# Fitting an antibody to a mixed surface on a TonB domain

The site on this TonB C-terminal domain-containing protein from Pacificimonas flava mixes nonpolar side chains, exposed strand backbone and charges of both signs. An antibody has to cover the nonpolar patches while leaving the neighboring polar groups access to partners or to water.

Target sequence: MLMVAPAVLAWAGPVKAAWRERAVSHIVSHQVMPRSAELRGVSCRTNLTITVDGNGLVTRYDVAPRCSSDILARATDDLMLTLPQFPPPPQRKGGTAVLPISWPPTG

Starting antibody variable domains: VH: QVQLVQSGSEVKKPGASVTVSCKASGYTFTEYFIHWVRQAPGQGLEWIGWILPLSGITNYGQKFEDRVSMTRETSISTAYMELRSLRSDDTAVYYCLTRSFRSEDYDVYWGQGTLVTVSS VL: DIQMTQSPSTLSASVGDRVTITCRASQTVNNFLAWYQQKPGKAPNILIYKASSLYNGVPARFSGGGSGTEFTLTISGLQPDDFATYYCQQDFNAPYTFGQGTKVEIK

In silico complex, binder last:
């Protein structure tokens, strides 16, 4: 017979993937493309590695590779310095996640 | 050289408030967490909360949430912790410390501590 | 809150001894565990972060081990400068709690 599905699925990849999707959406909704970067036509695609606690608070981050545009590298740092709260992770178990980030932000 | 210099010791009566300052130098003040930790005489360390100086966003331990306020003045690279409604068991050395936020390296620097004594 | 329990509370040792201090968390903190040394009248100094990473400038006789809920700090070849109180701290979930401390005394 079927295992207890809801509790087991809370630990499965679909639940973790859903949290990552919410986390990326959280980033995108707070990104503001710098006007000077728009005027210069620069862009960046990189990975944001965050460490979150069980409440969703970011305690460390790193960006690799660094955006080649100093404007966008600074914008990425400024975003993180003003957006420390993310959605709580599954079962409130903190950890590290790698999130894609792009400038300009788009879905 | 990173340096955190705290305000001098304080003697307070129960029910009063205290504000401890923490002046930072030797790094970009807005790019690091400032955490506050206390240590009662002969006791261990207790985390109170943090502030992120660029935004002013704070996170307080639930034990302190109703009585603590953390602020900063970025123009003088100074963080402040106010503890209100003091009780005798708030007697402790209060520390500020930095924590890396953006870095592969783990950077931690402590202030010298501020003794707050609460007695009638 | 995650409770951190150190053992022993006090430990007597001689110069040259190998000493081990244990820290137990009430729930997993993964490797988000730091060790500090504190001398009377002074602020703590960090020794170990991420459970086993030696902080820059800390002598190699200090080492950290463990993960999850059980952690150790080992001092191999105790020196006169090492008589102090040692604390573990988890930074997995706020509040970022400390162990109650272990005092290492001469004798």
């Amino acid at each position: 017979m079927l295992m207890v599905a809801p509790a087991v699925l809370a630990w499965a990849g679909p639940v973790k993937a859903a949290w990552r999707e919410r986390a990326v959406s959280h980033i995108v909704s707070h990104q503001v493309m710098p006007r000077s970067a728009e005027l210069r036509g620069v862009s960046c695609r990189t990975n944001l590695t965050i460490t979150v606690d069980g409440n969703g608070l970011v305690t460390r981050y790193d960006v690799a590779p660094r955006c080649s545009s100093d404007i966008l590298a600074r914008a990425t740092d400024d975003l993180m310095l003003t957006l420390p709260q993310f959605p709580p992770p599954p079962q409130r178990k903190g950890g590290t996640a790698v999130l894609p980030i792009s400038w300009p932000p788009t879905g | 050289q990173v340096q955190l210099v705290q305000s001098g010791s304080e003697v307070k009566k129960p029910g009063a408030s205290v504000t401890v300052s923490c002046k930072a130098s030797g790094y970009t003040f807005t790019e690091y967490f400032i955490h506050w930790v206390r240590q009662a005489p002969g006791q261990g360390l207790e985390w109170i909360g943090w502030i992120l100086p660029l935004s002013g966003i704070t996170n307080y331990g639930q034990k302190f949430e109703d009585r603590v306020s953390m602020t900063r003045e970025t123009s003088i690279s100074t963080a402040y912790m106010e503890l209100r409604s003091l009780r005798s068991d708030d007697t402790a050395v209060y520390y500020c410390l930095t924590r890396s936020f953006r870095s592969e390296d783990y950077d931690v620097y402590w202030g010298q501590g501020t003794l707050v004594t609460v007695s009638s | 809150d995650i409770q951190m329990t150190q053992s022993p509370s006090t430990l007597s040792a001689s110069v040259g001894d190998r000493v081990t201090i244990t820290c137990r968390a009430s729930q997993t903190v993964n490797n988000f565990l730091a060790w500090y040394q504190q001398k009377p009248g002074k602020a703590p100094n960090i020794l170990i972060y991420k459970a086993s990473s030696l902080y820059n400038g800390v002598p190699a006789r200090f080492s950290g081990g463990g993960s999850g809920t059980e952690f150790t700090l080992t001092i191999s070849g105790l020196q006169p400068d090492d008589f102090a109180t040692y604390y573990c701290q988890q930074d997995f979930n706020a509040p970022y709690t400390f162990g109650q401390g272990t005092k290492v005394e001469i004798k």

All structures and binding outcomes here were computational estimates, and none was measured. Residues are numbered sequentially along each chain, without an antibody numbering scheme. Each variant was built on and compared with the best design so far, called the reference.

## Variant 1

Heavy Ile57Val with light Phe92Leu left predicted affinity about the same, so the starting design remained the reference. In heavy CDR-H2, the shorter valine still rested against target Pro84, although heavy Trp50 lost that contact. In light CDR-L3, phenylalanine had covered target Lys93 and Gly94, whereas leucine only grazed target Thr51 and Asp53. Neither original side chain appeared essential.

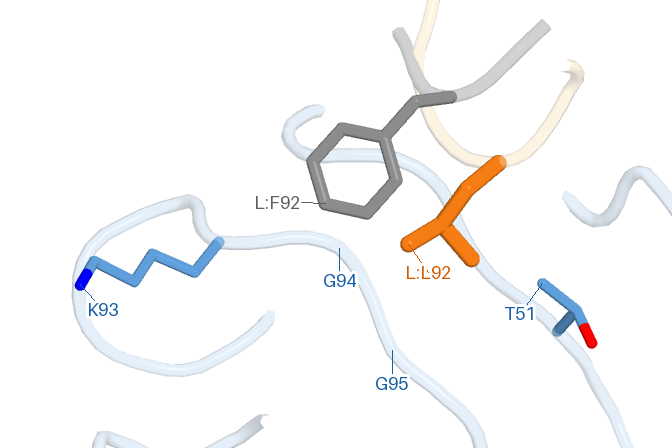
Light Phe92Leu is shown near target Thr51, Lys93 and Gly94, with the old side chain gray, the new one orange and target residues blue. In every panel, a dashed line is a polar contact in that particular model; the discussion ignores those that don't recur across predictions.

## Variant 2

Heavy Tyr106Pro and light Tyr96Leu lowered predicted affinity and gave no reliable pose. Heavy Tyr106 had only skimmed target Arg60, but light Tyr96 had hydrogen-bonded to target Asp53, which a leucine side chain cannot do. Proline might also have distorted CDR-H3, so either mutation could have been responsible.

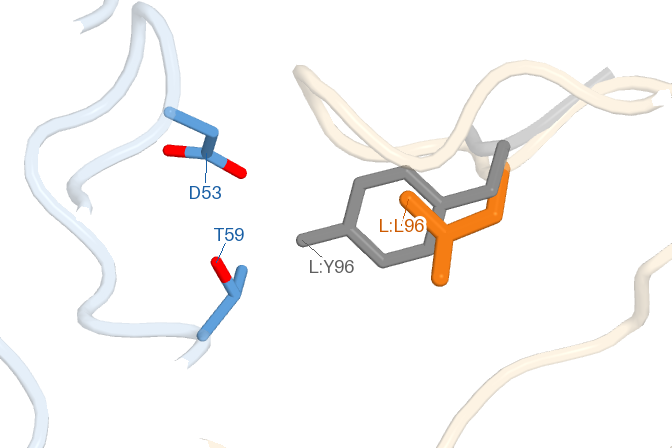
Light Tyr96Leu is laid onto the earlier pose beside target Asp53 and Thr59.

## Variant 3

Heavy Leu52Arg was predicted to be harmful. This CDR-H2 leucine had nestled against target Leu81 and Pro84. The variant could not be placed with confidence, but a long, charged side chain was plausibly a poor fit for that nonpolar patch.

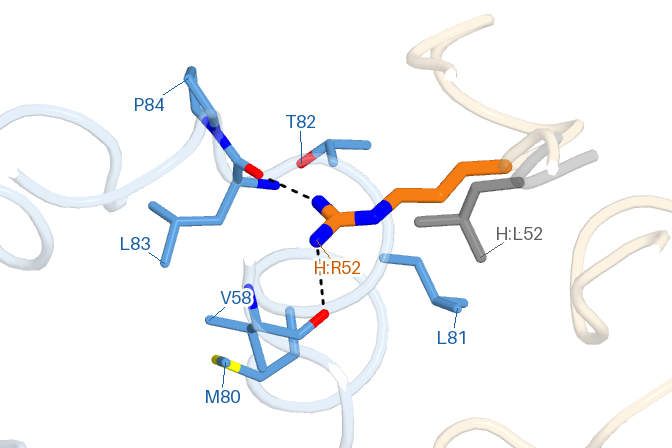
Heavy Leu52Arg is shown near target Met80, Leu81 and Pro84.

## Variant 4

With heavy Tyr106Phe and light Asn30Gln, computed binding hardly moved, and neither was kept. Phenylalanine brushed target Arg60 as tyrosine had, suggesting that the hydroxyl was dispensable. The longer CDR-L1 amide traded a faint contact with target Gly94 for one with target Thr96. Heavy Trp50 again lost contact with target Pro84.

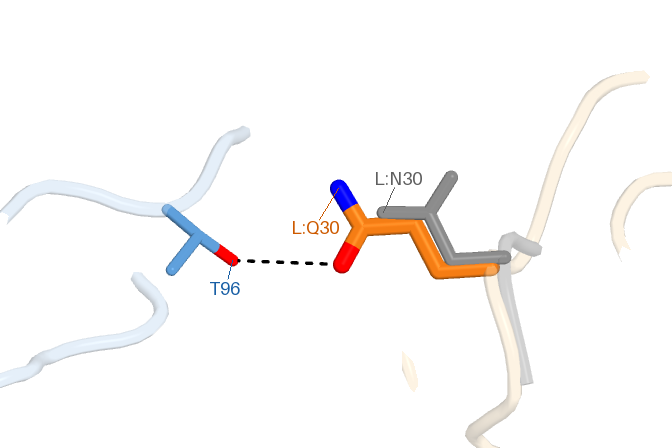
Light Asn30Gln is shown beside target Thr96, with the old binder laid onto the new pose.

## Variant 5

Predicted affinity fell sharply with heavy Ile57Val and heavy Phe101Asp, and the pose became uncertain. Phe101 in CDR-H3 had lain against target Val58 through Tyr61, plus Met80 and Leu81, while forming a backbone hydrogen bond with Tyr61. Aspartate would replace that broad nonpolar surface with a charge that is costly to bury. Since Ile57Val had been tolerated in variant 1, losing the ring was the likelier cause.

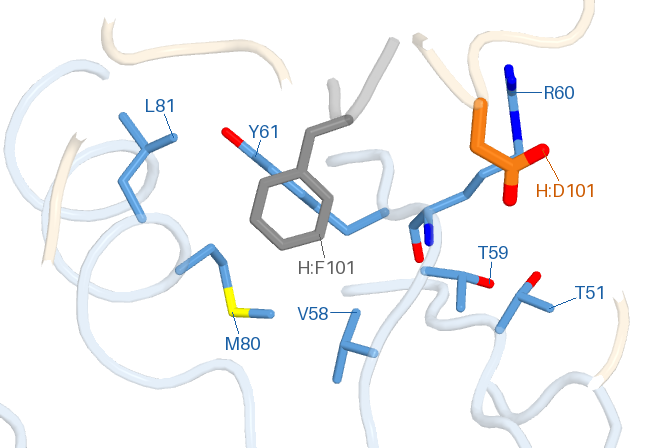
Heavy Phe101Asp is laid onto the earlier pose among target Val58, Tyr61, Met80 and Leu81.

## Variant 6

Heavy Arg102Tyr plus light Phe32Leu gave much lower predicted affinity and no dependable pose. The CDR-H3 arginine had leaned on target Tyr61 and formed a salt bridge with target Asp77. Tyrosine could offer packing but no positive charge. Light Phe32 had covered target Thr51, so shrinking it might have added to the loss.

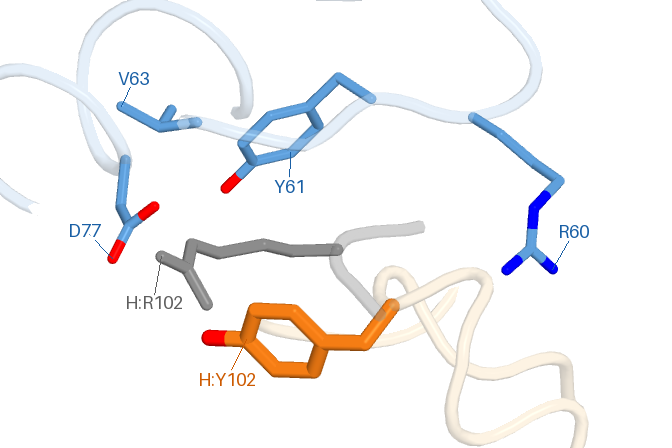
Heavy Arg102Tyr is laid onto the earlier pose near target Tyr61 and Asp77.

## Variant 7

Computed binding went down steeply with heavy Arg102Leu and light Phe92Asp, leaving the pose unresolved. Leucine could not pair with target Asp77, and aspartate removed the ring that had rested on target Lys93 and Gly94. The two effects could not be separated.

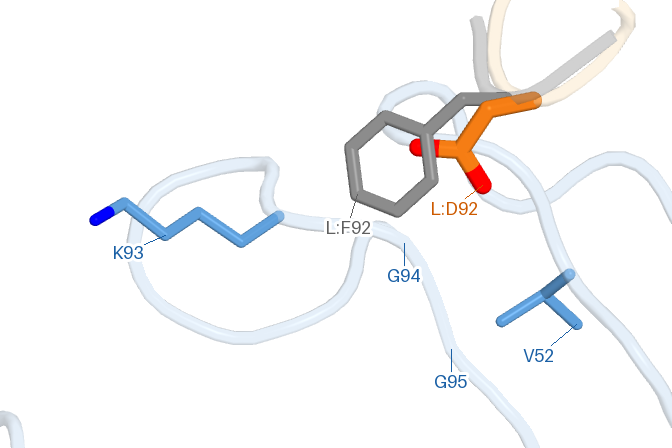
Light Phe92Asp is laid onto the earlier pose near target Lys93 and Gly94.

## Variant 8

Heavy Leu54Arg combined with heavy Tyr106Gly reduced predicted affinity. Leu54 in CDR-H2 had contacted target Leu81 and Thr82, while Tyr106 had lain at the edge of target Arg60. Arginine might have fitted poorly, or glycine might have loosened CDR-H3. With no trustworthy pose, the cause stayed open.

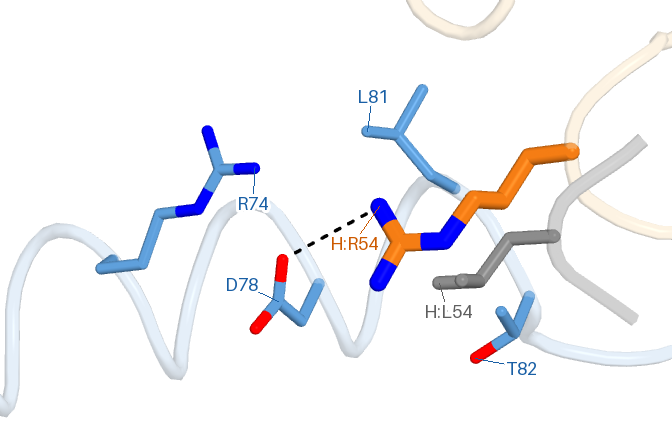
Heavy Leu54Arg is shown near target Arg74, Asp78, Leu81 and Thr82.

## Variant 9

Heavy Arg102Tyr and light Phe92Leu were predicted to be very harmful together, and no clear pose emerged. Phe92Leu had been tolerated in variant 1, which pointed to the loss of heavy Arg102 and its salt bridge with target Asp77. Variants 6 and 7 supported that inference.

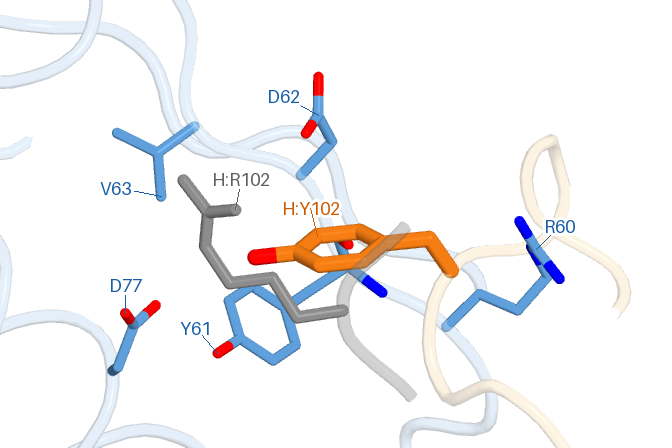
Heavy Arg102Tyr is laid onto the earlier pose near target Arg60, Tyr61 and Asp77.

## Variant 10

For heavy Leu52Phe, predicted affinity was lower and the pose was doubtful. Phenylalanine preserved the nonpolar character that had faced target Leu81 and Pro84, but added a rigid ring. Together with Leu52Arg, this suggested that the space suited leucine's size and shape better than a larger side chain.

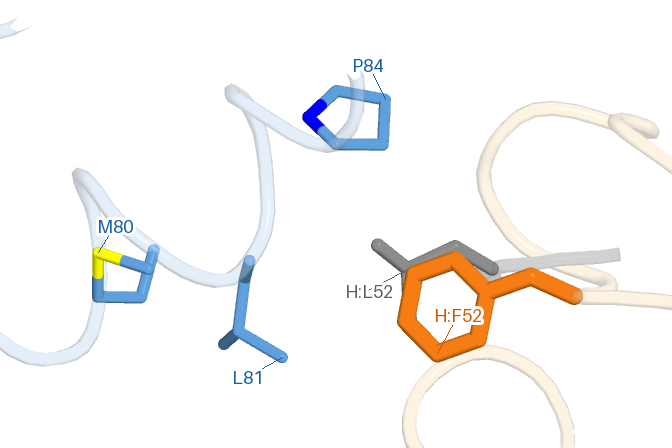
Heavy Leu52Phe is shown beside target Met80, Leu81 and Pro84.

## Variant 11

Light Ala94Arg with light Tyr96Thr caused a large fall in predicted affinity and yielded no credible pose. Ala94 had sat lightly against target Asp53 and Asn55, where arginine might have crowded the loop despite complementing the acid. Threonine was probably too short to reproduce the hydrogen bond from light Tyr96 to target Asp53.

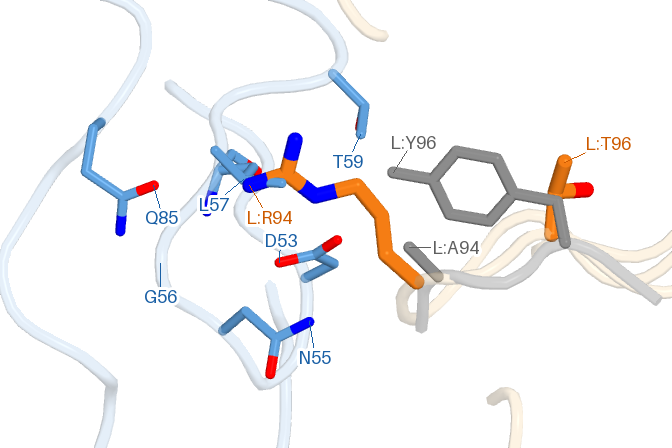
Light Ala94Arg and Tyr96Thr are laid onto the earlier pose near target Asp53, Asn55 and Leu57.

## Variant 12

Computed binding went down with heavy Phe33Trp and heavy Asn59Lys. Phe33 in CDR-H1 had met target Thr59, and Asn59 in CDR-H2 had met target Leu57. A wider ring or a charge beside leucine could each have disturbed the fit, but the pose was too uncertain to tell.

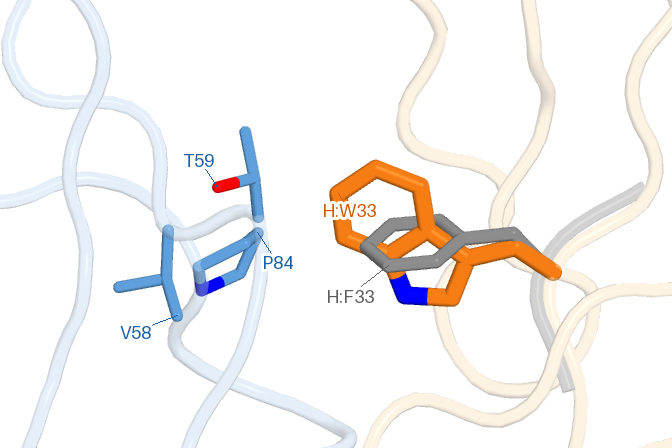
Heavy Phe33Trp is shown near target Val58, Thr59 and Pro84.

## Variant 13

Heavy Leu54Lys raised predicted affinity and became the reference. Like leucine, lysine lay against target Leu81, but it exchanged the contact with target Thr82 for a salt bridge to target Asp78. Heavy Trp50 lost contact with target Pro84. Lysine's hydrocarbon stem and charged tip plausibly suited this boundary between nonpolar and acidic surface. The arginine in variant 8 had a bulkier tip and came with a second mutation, so it had not tested charge alone.

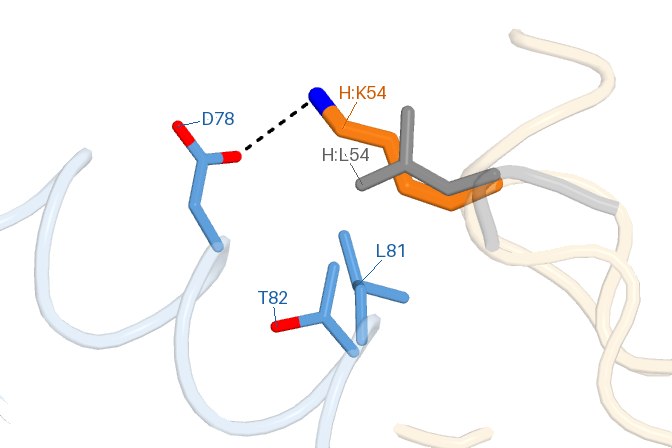
Heavy Leu54Lys is shown beside target Asp78, Leu81 and Thr82.

## Variant 14

Predicted affinity rose with heavy Glu104Ser and light Asn93Asp, and both were carried forward. The CDR-H3 glutamate had stood close to target Asp62, so a small, neutral serine probably relieved repulsion. Light Asp93 retained asparagine's hydrogen bond to the backbone of target Gly54. Either mutation could have contributed. The gain came even though heavy Lys54 lost its salt bridge and heavy Leu52 and Ile57 lost contact with target Pro84.

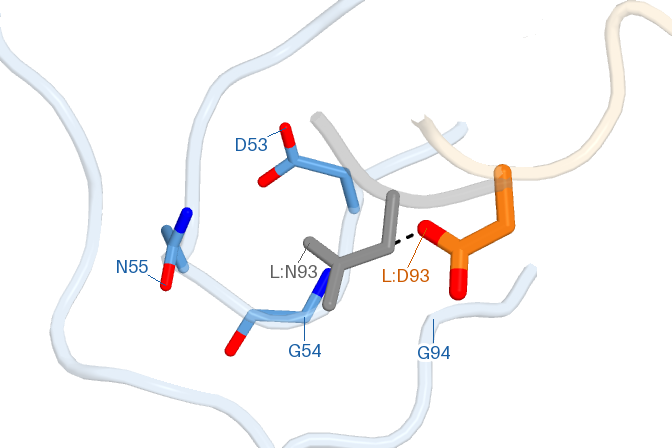
Light Asn93Asp is shown near target Asp53, Gly54, Asn55 and Gly94.

## Variant 15

Heavy Ser103Gly and the reversion light Asp93Asn were predicted to be harmful, so the reference stood. Glycine kept serine's backbone hydrogen bond with target Tyr61 and added one to target Arg60, while asparagine still bonded to target Gly54. The Pro84 contacts and salt bridge lost in variant 14 returned. However, target Arg60 lost its packing with light Phe32 and its salt bridge with light Asp91, though it also escaped the like charge of heavy Arg99. These mixed changes did not clearly explain the decline.

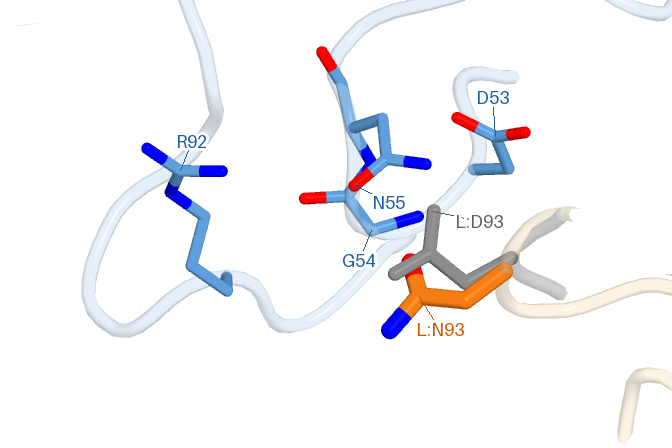
Light Asp93Asn is shown near target Asp53, Gly54 and Asn55, with the old binder laid onto the new pose.

## Variant 16

Light Asp91Trp made predicted affinity far lower, with no convincing pose. This CDR-L3 aspartate had formed a salt bridge with target Arg60. Tryptophan removed the charge and added considerable bulk, which could have disrupted the surrounding loops.

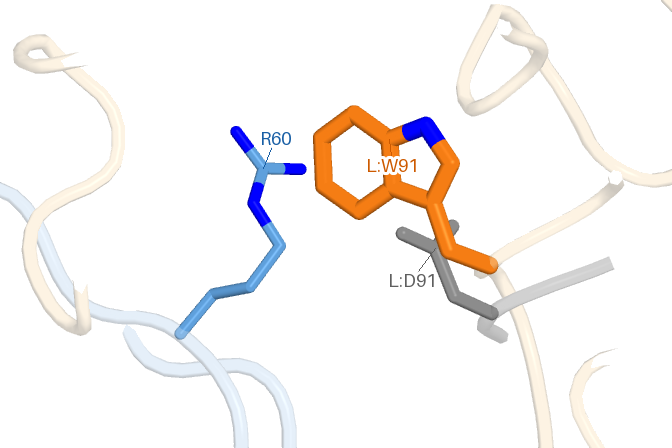
Light Asp91Trp is shown beside target Arg60.

## Variant 17

Computed binding went up greatly with light Phe92Leu and light Ala94Pro, making this the reference. Phenylalanine and alanine had only brushed target Gly94 and Asp53, respectively, whereas leucine and proline sat firmly against them. Heavy Arg102 and Ser103 gained backbone hydrogen bonds to target Arg60, and Ser103 added a bond to the backbone of target Tyr61.

Target Arg60 moved clear of heavy Arg99 and lost its contacts with light Phe32 and Asp91, suggesting that variant 16 had suffered from more than a missing salt bridge. Proline might have stiffened CDR-L3 in a useful shape, but it was never tested alone, and Phe92Leu had previously been tried only in other backgrounds.

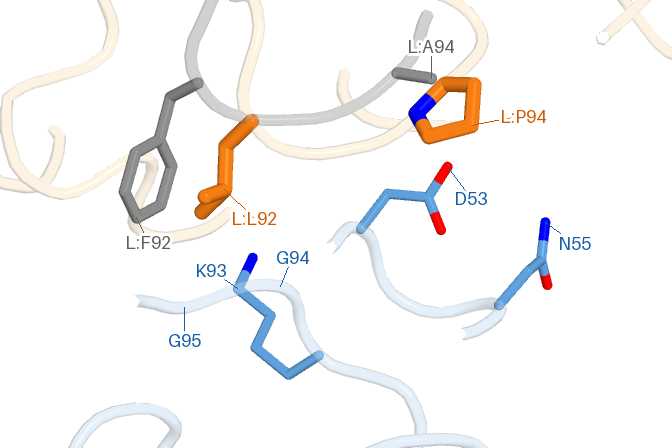
Light Phe92Leu and Ala94Pro are shown near target Asp53, Asn55 and Gly94.

## Variant 18

Heavy Ser103Glu was predicted to be harmless but brought no gain, and it was not kept. Glutamate formed a salt bridge with target Arg60 and preserved the backbone pairing with target Tyr61 and the contact with target Asp62. Serine's other hydrogen bonds disappeared, as did the one from heavy Asp105 to target Arg60. These losses plausibly offset the new charge pair.

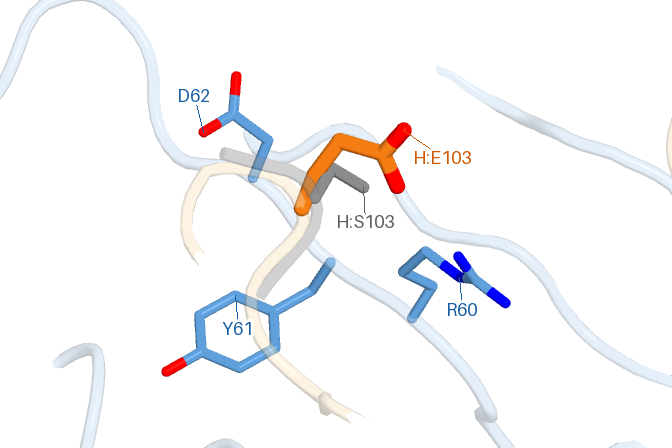
Heavy Ser103Glu is shown beside target Arg60, Tyr61 and Asp62.

## What the predictions favored

Variant 17 was the best design overall, with a confidently modelled interface and far higher predicted affinity than the start. It carried heavy Leu54Lys and Glu104Ser, and light Phe92Leu, Asn93Asp and Ala94Pro.

Final sequence: VH: QVQLVQSGSEVKKPGASVTVSCKASGYTFTEYFIHWVRQAPGQGLEWIGWILPKSGITNYGQKFEDRVSMTRETSISTAYMELRSLRSDDTAVYYCLTRSFRSSDYDVYWGQGTLVTVSS VL: DIQMTQSPSTLSASVGDRVTITCRASQTVNNFLAWYQQKPGKAPNILIYKASSLYNGVPARFSGGGSGTEFTLTISGLQPDDFATYYCQQDLDPPYTFGQGTKVEIK

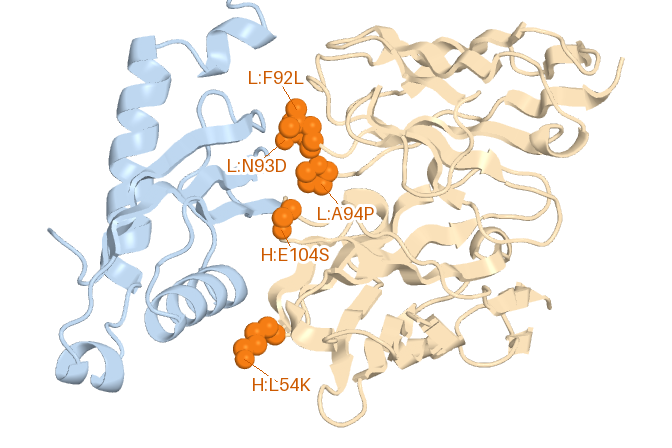
The final complex is shown with the target pale blue, the antibody pale orange and side chains that differ from the start as orange spheres.

The predictions favored an interface centered on CDR-H3. An aromatic ring at heavy 101 covered the target strand around Tyr61 along with Met80 and Leu81, and arginine at heavy 102 paired with target Asp77. Backbone groups in this loop bonded to target Arg60 and Tyr61, while a small, neutral residue at heavy 104 avoided repelling target Asp62. Target Leu81 was best served by leucine at heavy 52 and lysine at heavy 54, although the lysine's salt bridge was absent from the final model.

On the light chain, the favored combination was leucine at 92 against target Gly94, proline at 94 against target Asp53, and aspartate at 93, which in the final model bonded to the target Gly54 and Gly94 backbones and paired with target Lys93.

The predictions argued against larger side chains at heavy 52 and tryptophan at light 91. Paired mutations also cautioned against an acid at heavy 101, an uncharged residue at heavy 102 and shortening light Tyr96. A new salt bridge was not enough by itself, and had to be weighed against the packing and hydrogen bonds it displaced.